A surface rich in carboxylates and amides is well solvated, so a binder must repay the cost of every water molecule it displaces. That was the problem posed by a Knr4/Smi1-like domain-containing protein from Acetivibrio, where acidic loops lay beside helices bearing polar and aromatic side chains. The binder was an antibody Fv. All structures and outcomes here were computed, with predicted complexes judged at their interface, and none was measured.

Target sequence: MDYKEQILKLIQDYGEEDDFTGVSNSANILKVEEMLGLKLPKSYKWFIENYGHGGINGVEVYGISKADIPSCVRHTNNYRQYGLPVELVVIENCDEWLYCIDTGKMVDDECPIVRWDKNSKSTFLSFNNFYEYLYNRFNDNID

Starting Fv: VH: QVQLQESGPGLVAPSQSLSITCTVSGFSLSNSYINWVRQPPGKGLEWLGMIMPRDRTSYNSALKSRLSISKDNSKSQVFLKMNSLHTDDTARYYCARSKGRRMKYWGQGTTLTVSS VL: DIVLTQSPASLSASVGETVTITCRASGNIDAELAWYQQKQGKSPQLLVYYTSNLKDGVPSRFSGSGSGTQYSLKINSLQPEDFGSYYCQHYYTLPYTFGGGTKLEIK

The predicted pose of the binder on its target:
């Protein structure tokens, strides 16, 4: 079972009402890319298209919420003012660090996921792609 | 349906300790974030702390030295313990389950009075 | 810790009026803010999360907005069931904090 299938199973098993803001169309995703000035990986576009913004098991992944400015755009633009590299897209706030998509290292429409430490401003590779990131984040928050 | 219900001693003397139990049903504690919030009479809400999966905890900075939150998944119970009670700790105490980092499901609360 | 300052602390209004409640944060909370309603003698109930997303079942006359440190909850066409207390709460960083509350009373 690949990561995408495992993510779908976790959402089925643990998902609840209001965990996600819901579906978005491809025109909204193209607008996100325009606002960021970056191309997004196929796996993250799948997440936004089907789920928008949100998560399970206490995890909240940015994307397109019901707000005027998509949450991934809002957070990315905010942290660009504080030294976030311009190729990084913010997808989760973990208090002391951010998880980000590294669009500067796109291969076959996929990108690695990095940790950007807010204080040191250092970047660390954390996952090979968005599906691996999402599976591990959802799965690691269970006793 | 998700339910949370608080139970506690009702009345406690100053300097003693408080133990309040949150009993839950309709969901598993194993993947849940449970918050404790209190409300003094006629006043606002105060976040006390939370327990997360793998028994990780976080506490209100001003109260951290007096608070302990623990759980027992097999009993579907979360416990709030507070030491060295003052009359200012008189409040209604709630447990609430987070969805993400927002408190979607609340118990009815239980009143604690700290009085001699 | 991030301090949330709500204003006004209390507000009197008539059924059918539109009111706005504000929540100012002492530092950037980047839209990670929720609003709760508490009716007299009841538990708080989540209304809005992530600044503007209504919880399922919340009437569309409620709306949230804001960014950075400034946030608001607007209630259009007040109904009798809307009177009570309102609290903002951030979840941007630990510890979480609530605003001091706004009591909305019938005039």
């Amino acid at each position: 079972m690949d990561y995408k299938e495992q993510i779908l199973k976790l959402i089925q098993d643990y998902g609840e009402e209001d965990d996600f803001t819901g579906v978005s169309n491809s025109a909204n995703i193209l607008k996100v890319e325009e606002m960021l000035g970056l191309k997004l990986p196929k796996s993250y576009k799948w997440f936004i298209e089907n789920y928008g913004h949100g998560g399970i098991n206490g995890v909240e992944v940015y994307g397109i919420s019901k707000a005027d400015i998509p949450s991934c755009v809002r957070h990315t633009n905010n942290y660009r003012q504080y030294g976030l590299p311009v190729e990084l897209v913010v997808i989760e706030n973990c208090d002391e660090w951010l998880y980000c998509i590294d669009t500067g290292k796109m291969v076959d429409d996929e990108c690695p996921i990095v940790r950007w430490d807010k204080n040191s401003k250092s970047t660390f590779l954390s996952f090979n792609n968005f599906y691996e990131y999402l599976y591990n984040r959802f799965n690691d928050n269970i006793d | 349906q998700v339910q949370l219900q608080e139970s506690g001693p009702g009345l406690v003397a100053p300097s003693q300790s408080l133990s309040i139990t949150c009993t839950v049903s309709g969901f598993s504690l194993s993947n849940s974030y449970i918050n404790w919030v209190r409300q003094p009479p006629g006043k606002g809400l105060e976040w006390l702390g939370m327990i997360m999966p793998r028994d990780r905890t976080s506490y209100n900075s001003a109260l951290k030295s007096r608070l302990s939150i623990s759980k027992d998944n097999s009993k579907s119970q979360v416990f709030l313990k507070m030491n060295s009670l003052h009359t200012d700790d008189t409040a209604r105490y709630y447990c609430a389950r987070s969805k993400g980092r927002r408190m979607k499901y609340w118990g009815q609360g239980t009143t604690l009075t700290v009085s001699s | 810790d991030i301090v949330l300052t709500q204003s006004p602390a209390s507000l009197s209004a008539s059924v059918g009026e539109t009111v706005t409640i504000t929540c100012r944060a002492s530092g950037n909370i980047d839209a990670e803010l929720a609003w709760y309603q508490q009716k007299q003698g009841k538990s708080p109930q989540l209304l809005v999360y992530y600044t503007s997303n209504l919880k399922d079942g919340v009437p569309s006359r409620f709306s949230g907005s804001g960014s950075g440190t400034q946030y608001s909850l607007k209630i259009n066409s007040l109904q009798p069931e809307d009177f009570g207390s309102y609290y903002c709460q951030h979840y941007y960083t630990l510890p979480y904090t609530f605003g001091g509350g706004t009591k909305l009373e019938i005039k």

Numbering runs sequentially along each chain. Residues marked VH or VL belong to the binder, and all others to the target.

## Trial 1: VH 31 and 33, VL 32

The first trial combined VH p.Asn31Asp/p.Tyr33Phe with VL p.Glu32Tyr. VH Asn31 had hydrogen-bonded to Asn57, VH Tyr33 to Asn141, and VL Glu32 to Tyr62 while lying against His75. The predicted effect on binding, judged against the starting design, was a reduction.

VL Tyr32 still bonded to Tyr62, but VH Asp31 lost Asn57, and VH Phe33 had no hydroxyl for Asn141. Neighbouring bonds to Ile142 and Asp143 also disappeared, suggesting a looser hold on the target's C-terminus.

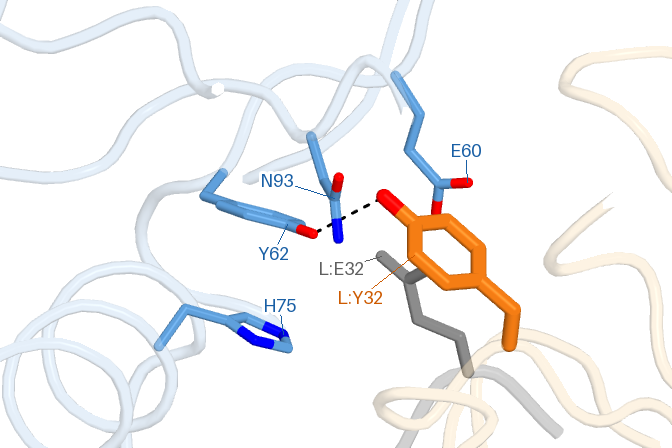
VL p.Glu32Tyr is shown with Glu60, Tyr62, His75 and Asn93, the old side chain in gray, the new in orange and the target residues in blue. Only one of the repeated predictions is pictured each time, with dashes for its possible hydrogen bonds; the description keeps to bonds found in a majority of the models.

## Trial 2: VL 32 and 52

VL p.Glu32Ala/p.Ser52Ala replaced the partner of Tyr62 and His75 and a serine that only grazed Ala67. Per the model, binding moved downward from the running best, still the starting design.

VL Ala52 remained peripheral, and VL Ala32 made no lasting contact. Losing the glutamate's interactions was the likelier cause, although it was not tested alone.

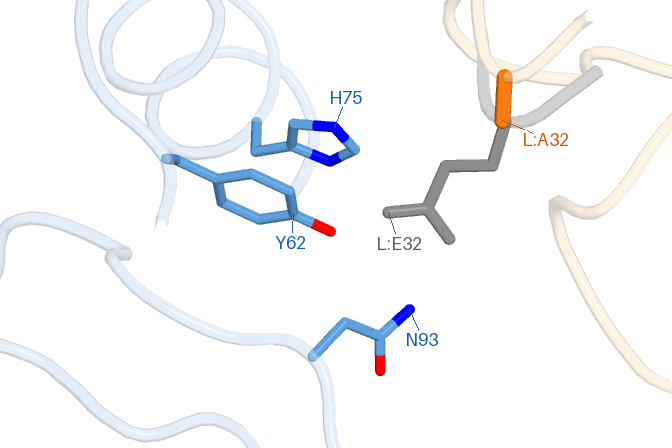
VL p.Glu32Ala is shown with Tyr62, His75 and Asn93.

## Trial 3: VH 54

VH p.Arg54Lys altered a CDR-H2 residue that rested against Asp140, bonded to the Ile142 backbone and used its own backbone to bond to Asp143. Predicted binding got better, and the variant became the running best.

VH Lys54 kept the Asp143 bond and found the backbone of Asp140. The slimmer cation may have fitted more easily, but the contacts alone did not explain the gain.

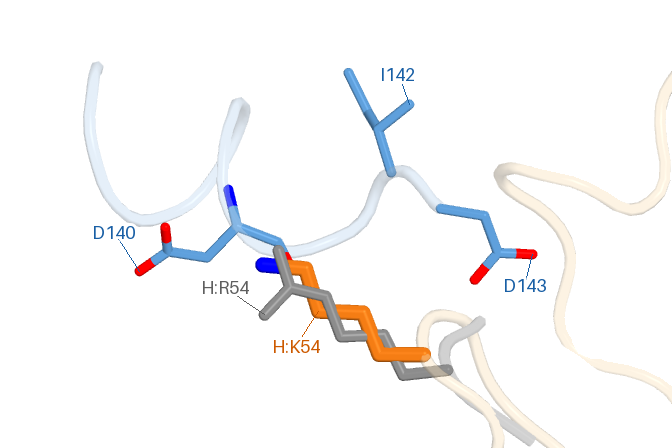
VH p.Arg54Lys is shown with Asp140, Ile142 and Asp143.

## Trial 4: VH 31

VH p.Asn31Tyr put a ring in place of the CDR-H1 amide bonded to Asn57. In this variant, the modelled interaction was preserved at about the same strength, and the running best stood.

VH Tyr31 lay against Tyr14 and Asn57 without the hydrogen bond. Added packing plausibly offset the polar loss.

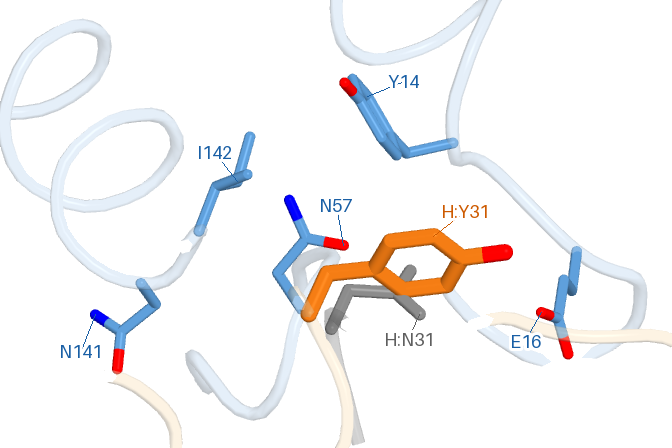
VH p.Asn31Tyr is shown with Tyr14, Glu16, Asn57, Asn141 and Ile142.

## Trial 5: VL 93 and 94

VL p.Thr93Ile/p.Leu94Arg changed CDR-L3, where the threonine brushed Asp95 and the leucine leaned on it. With these mutations applied, binding was predicted to strengthen, and both were carried forward.

VL Ile93 settled against Asp95 and Glu96, while VL Arg94 engaged Asp95 through a salt bridge and a backbone hydrogen bond. Giving that carboxylate a counter-charge probably helped, though the isoleucine may have shared the credit.

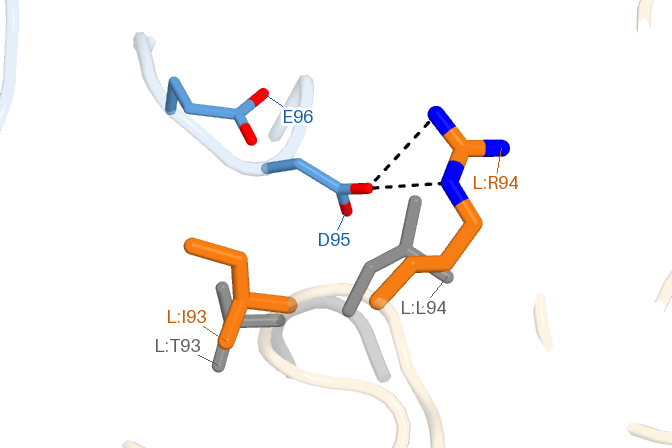
VL p.Thr93Ile/p.Leu94Arg is shown with Asp95 and Glu96.

## Trial 6: VH 34 and 53, VL 31

Next came VH p.Ile34Val/p.Pro53Thr with VL p.Ala31Gly. VH Ile34 had no persistent contact, VH Pro53 lay against Asn141 and Ile142, and VL Ala31 skimmed Arg74. The combination favored binding in the model and became the running best.

VH Thr53 hydrogen-bonded to the Asn141 backbone, something proline, lacking a donor, could not do. VH Val34 and VL Gly31 added no direct contact, but bonds appeared from VH Lys54 to Ile142 (replacing Asp140), VL Asn53 to Ala67 and VL Gly66 to Arg74. The gain may therefore have reflected a wider resettling.

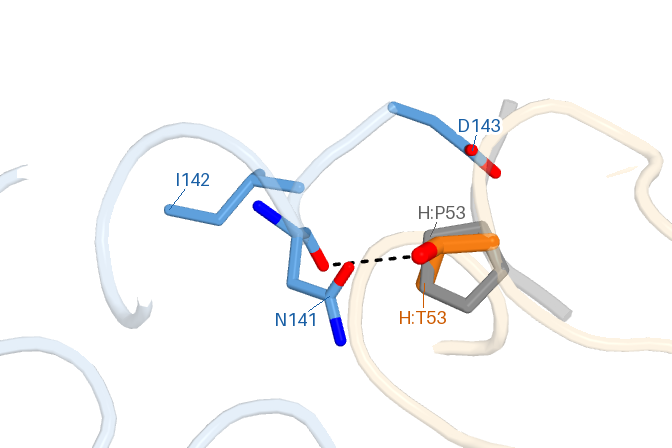
VH p.Pro53Thr is shown with Asn141, Ile142 and Asp143.

## Trial 7: VH 31 and 97, VL 94

VH p.Asn31Val/p.Arg97Lys was combined with VL p.Arg94Lys. The asparagine had touched Tyr14 and bonded to Asn57, while VH Arg97 paired with Glu16 and VL Arg94 with Asp95. Judged against the running best, the computed effect on binding was a reduction.

Both lysines kept their salt bridges, so charge alone was apparently insufficient. VL Lys94 no longer packed against Asp95, and VH Val31 touched Tyr14, Asn57 and Ile142 without a hydrogen bond. Either loss could have contributed.

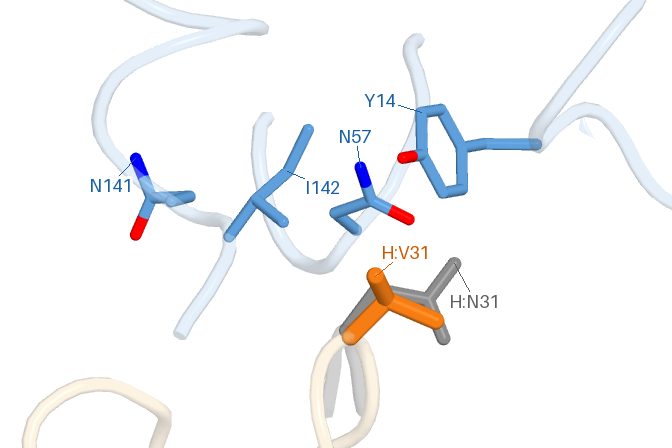
VH p.Asn31Val is shown with Tyr14, Asn57, Asn141 and Ile142.

## Trial 8: VH 56 and 97

VH p.Arg56Phe/p.Arg97Trp placed aromatics where arginines had bonded to Asn141 and paired with Glu16, respectively. Per the model, binding moved sharply downward from the running best.

Neither ring found a stable partner. An amide and a carboxylate had lost polar partners and gained nothing in exchange, which probably explained the drop.

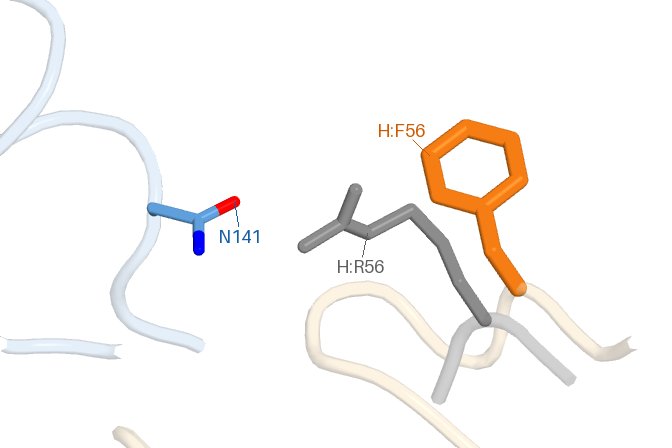
VH p.Arg56Phe is shown with Asn141.

## Trial 9: VH 97, VL 53 and 92

This trial joined VH p.Arg97Ala to VL p.Asn53Tyr/p.Tyr92His. VH Arg97 had paired with Glu16, VL Asn53 had bonded to the Ala67 backbone, and VL Tyr92 had packed against and bonded to Tyr79. Predicted binding got much worse.

VL Tyr53 spread across Thr21, His53, Ser65 and Ala67, bonding to Ser65. However, VH Ala97 could not reach Glu16, VL His92 lost Tyr79, and salt bridges to Asp19 and Lys66 vanished. These losses seemingly outweighed the new surface.

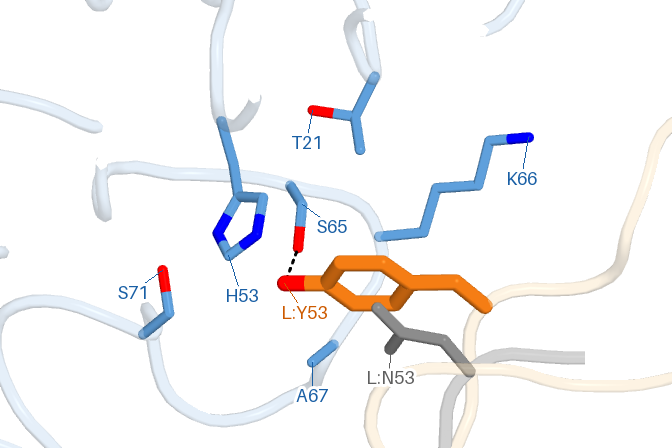
VL p.Asn53Tyr is shown with Thr21, His53, Ser65, Lys66, Ala67 and Ser71.

## Trial 10: VH 53 and 101, VL 92

VH p.Thr53Ser/p.Arg101Tyr accompanied VL p.Tyr92Gln. The threonine had bonded to the Asn141 backbone, the arginine then only grazed Glu60 and Asn93, and the tyrosine engaged Tyr79. In this variant, the modelled interaction was greatly weakened.

VH Ser53 lost the hydrogen bond despite its hydroxyl, perhaps because threonine's methyl group had helped orient it. VL Gln92 bonded to Tyr79 but lacked the ring's packing, and VH Tyr101 removed a cation near Glu60 while making only glancing contacts. The individual costs could not be separated.

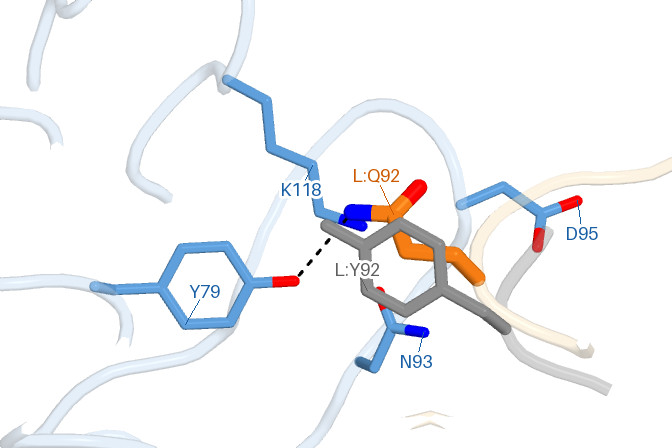
VL p.Tyr92Gln is shown with Tyr79, Asn93, Asp95 and Lys118.

## Trial 11: VL 56

VL p.Asp56Glu lengthened a CDR-L2 acid that paired with Lys66 but sat near the like-charged Asp18. With this mutation applied, binding was expected to persist essentially unchanged, and the aspartate stayed.

VL Glu56 lost the salt bridge and lay near Glu17 and Asp18. The bridge had probably been worth little in such mixed surroundings.

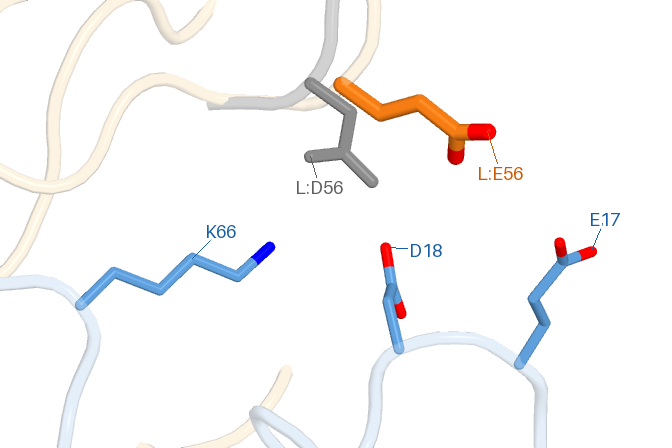
VL p.Asp56Glu is shown with Glu17, Asp18 and Lys66.

## Trial 12: VH 31 and 33, VL 53

VH p.Asn31Tyr/p.Tyr33Glu was paired with VL p.Asn53Val. VH Asn31 had bonded to Asn57, VH Tyr33 had covered Gly58 and bonded to Asn141, and VL Asn53 had bonded to the Ala67 backbone. Together the mutations favored predicted binding, and all three were carried forward.

VH Tyr31 rested on Tyr14 and Asn57, VH Glu33 scarcely reached Gly58, and VL Val53 nestled against Lys66 and Ala67, with VL Tyr50 also meeting Ala67. Since VH Tyr31 had been neutral alone in an earlier background, the packing around Ala67 was a plausible, though unproven, source of the gain.

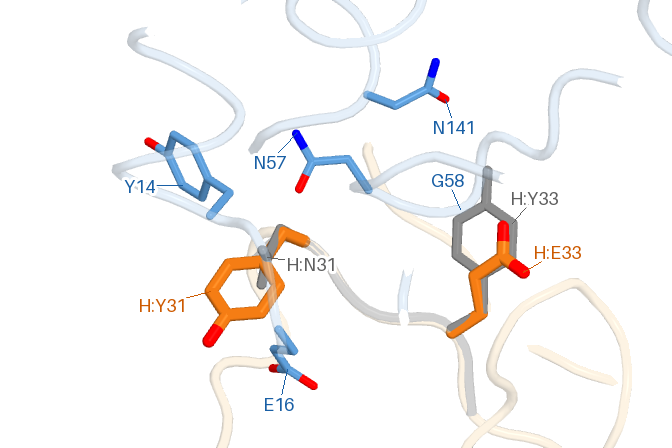
VH p.Asn31Tyr/p.Tyr33Glu is shown with Tyr14, Glu16, Asn57, Gly58 and Asn141.

## Trial 13: VH 54, VL 30

VH p.Lys54Ser and VL p.Asp30His replaced a lysine whose backbone bonded to Asp143 and an aspartate bonded to His75 and Asn78. Their predicted effect on binding, judged against the running best, was a large reduction.

VH Ser54 lost contact, and VL His30 kept Asn78 but left His75 for Tyr79 and Tyr82. VH Arg56, VH Lys71 and VH Arg101 also lost their bonds to Asn141, Asp143 and Glu60, respectively, suggesting a disturbance across both chains.

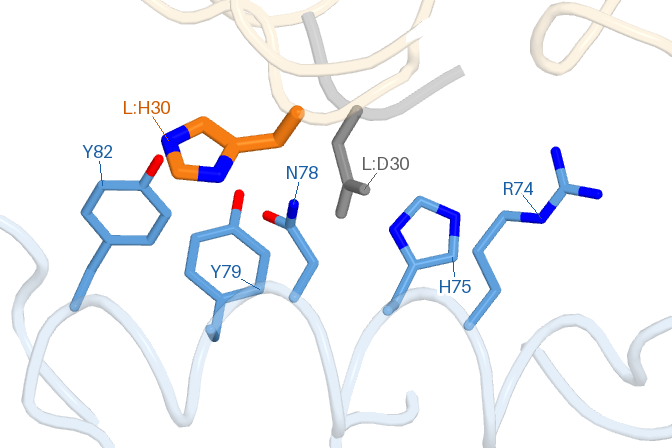
VL p.Asp30His is shown with Arg74, His75, Asn78, Tyr79 and Tyr82.

## Trial 14: VH 31

VH p.Tyr31Arg replaced the ring lying against Tyr14 and Asn57. Per the model, binding moved downward from the running best.

VH Arg31 retained those neighbours, reached Ile142 and bonded to Asn57 and the Tyr14 backbone, so the contacts did not explain the decline. Possibly, desolvating a charge without a salt bridge cost more than the hydrogen bonds returned.

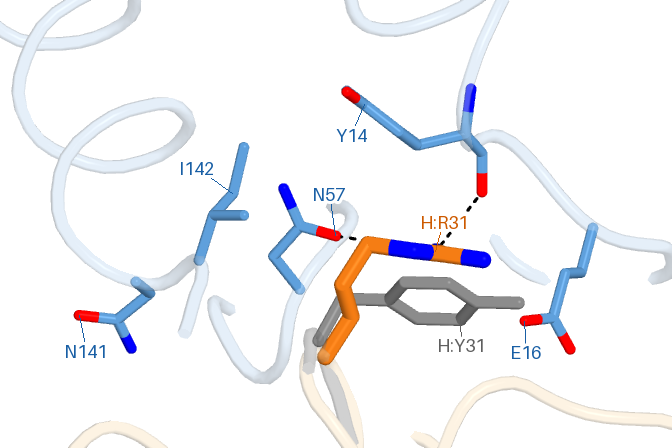
VH p.Tyr31Arg is shown with Tyr14, Glu16, Asn57, Asn141 and Ile142.

## The final design

The best design overall came from trial 12, with a confidently modelled interface and far better predicted binding than the start. It carried VH p.Asn31Tyr/p.Tyr33Glu/p.Ile34Val/p.Pro53Thr/p.Arg54Lys and VL p.Ala31Gly/p.Asn53Val/p.Thr93Ile/p.Leu94Arg.

Final Fv: VH: QVQLQESGPGLVAPSQSLSITCTVSGFSLSYSEVNWVRQPPGKGLEWLGMIMTKDRTSYNSALKSRLSISKDNSKSQVFLKMNSLHTDDTARYYCARSKGRRMKYWGQGTTLTVSS VL: DIVLTQSPASLSASVGETVTITCRASGNIDGELAWYQQKQGKSPQLLVYYTSVLKDGVPSRFSGSGSGTQYSLKINSLQPEDFGSYYCQHYYIRPYTFGGGTKLEIK

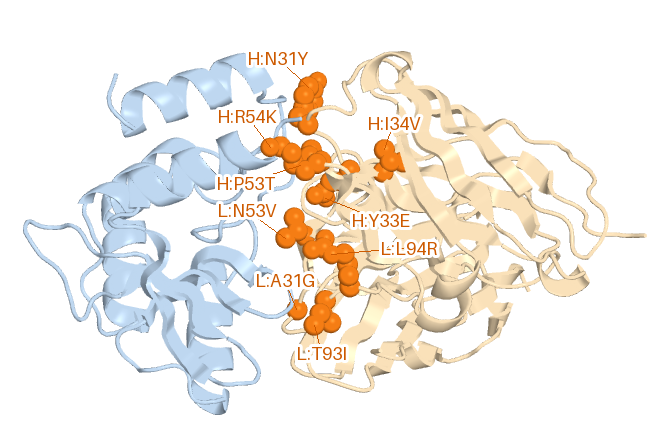
The whole final complex is shown with the target in pale blue, the binder in pale orange and side chains differing from the start as orange spheres.

## What the target wants

The predictions favored cations facing the acidic loops: VH Arg97, Lys99, Arg101, Arg102 and Lys104 across Glu16, Asp18, Asp19 and Glu60, and VL Arg94, beside VL Ile93, at Asp95. The C-terminus suited hydrogen-bond donors, with VH Thr53 and Arg56 at Asn141 and VH Lys54, Lys71 and Asn73 around Asp143. The helix bearing His75, Asn78 and Tyr79 suited acids and tyrosines, namely VL Asp30, Glu32, Tyr50 and Tyr92. Compact, nonpolar VL Val53 fitted beside Ala67.

The predictions disfavored variants that replaced VH Arg97 or VL Glu32, shortened VH Lys54 to serine or removed the tyrosine at VL 92, although each came with other mutations. At VH 31, neutral asparagine or tyrosine served best and arginine fared worse, so even on this acidic target, positive charge appeared best placed where a carboxylate could meet it.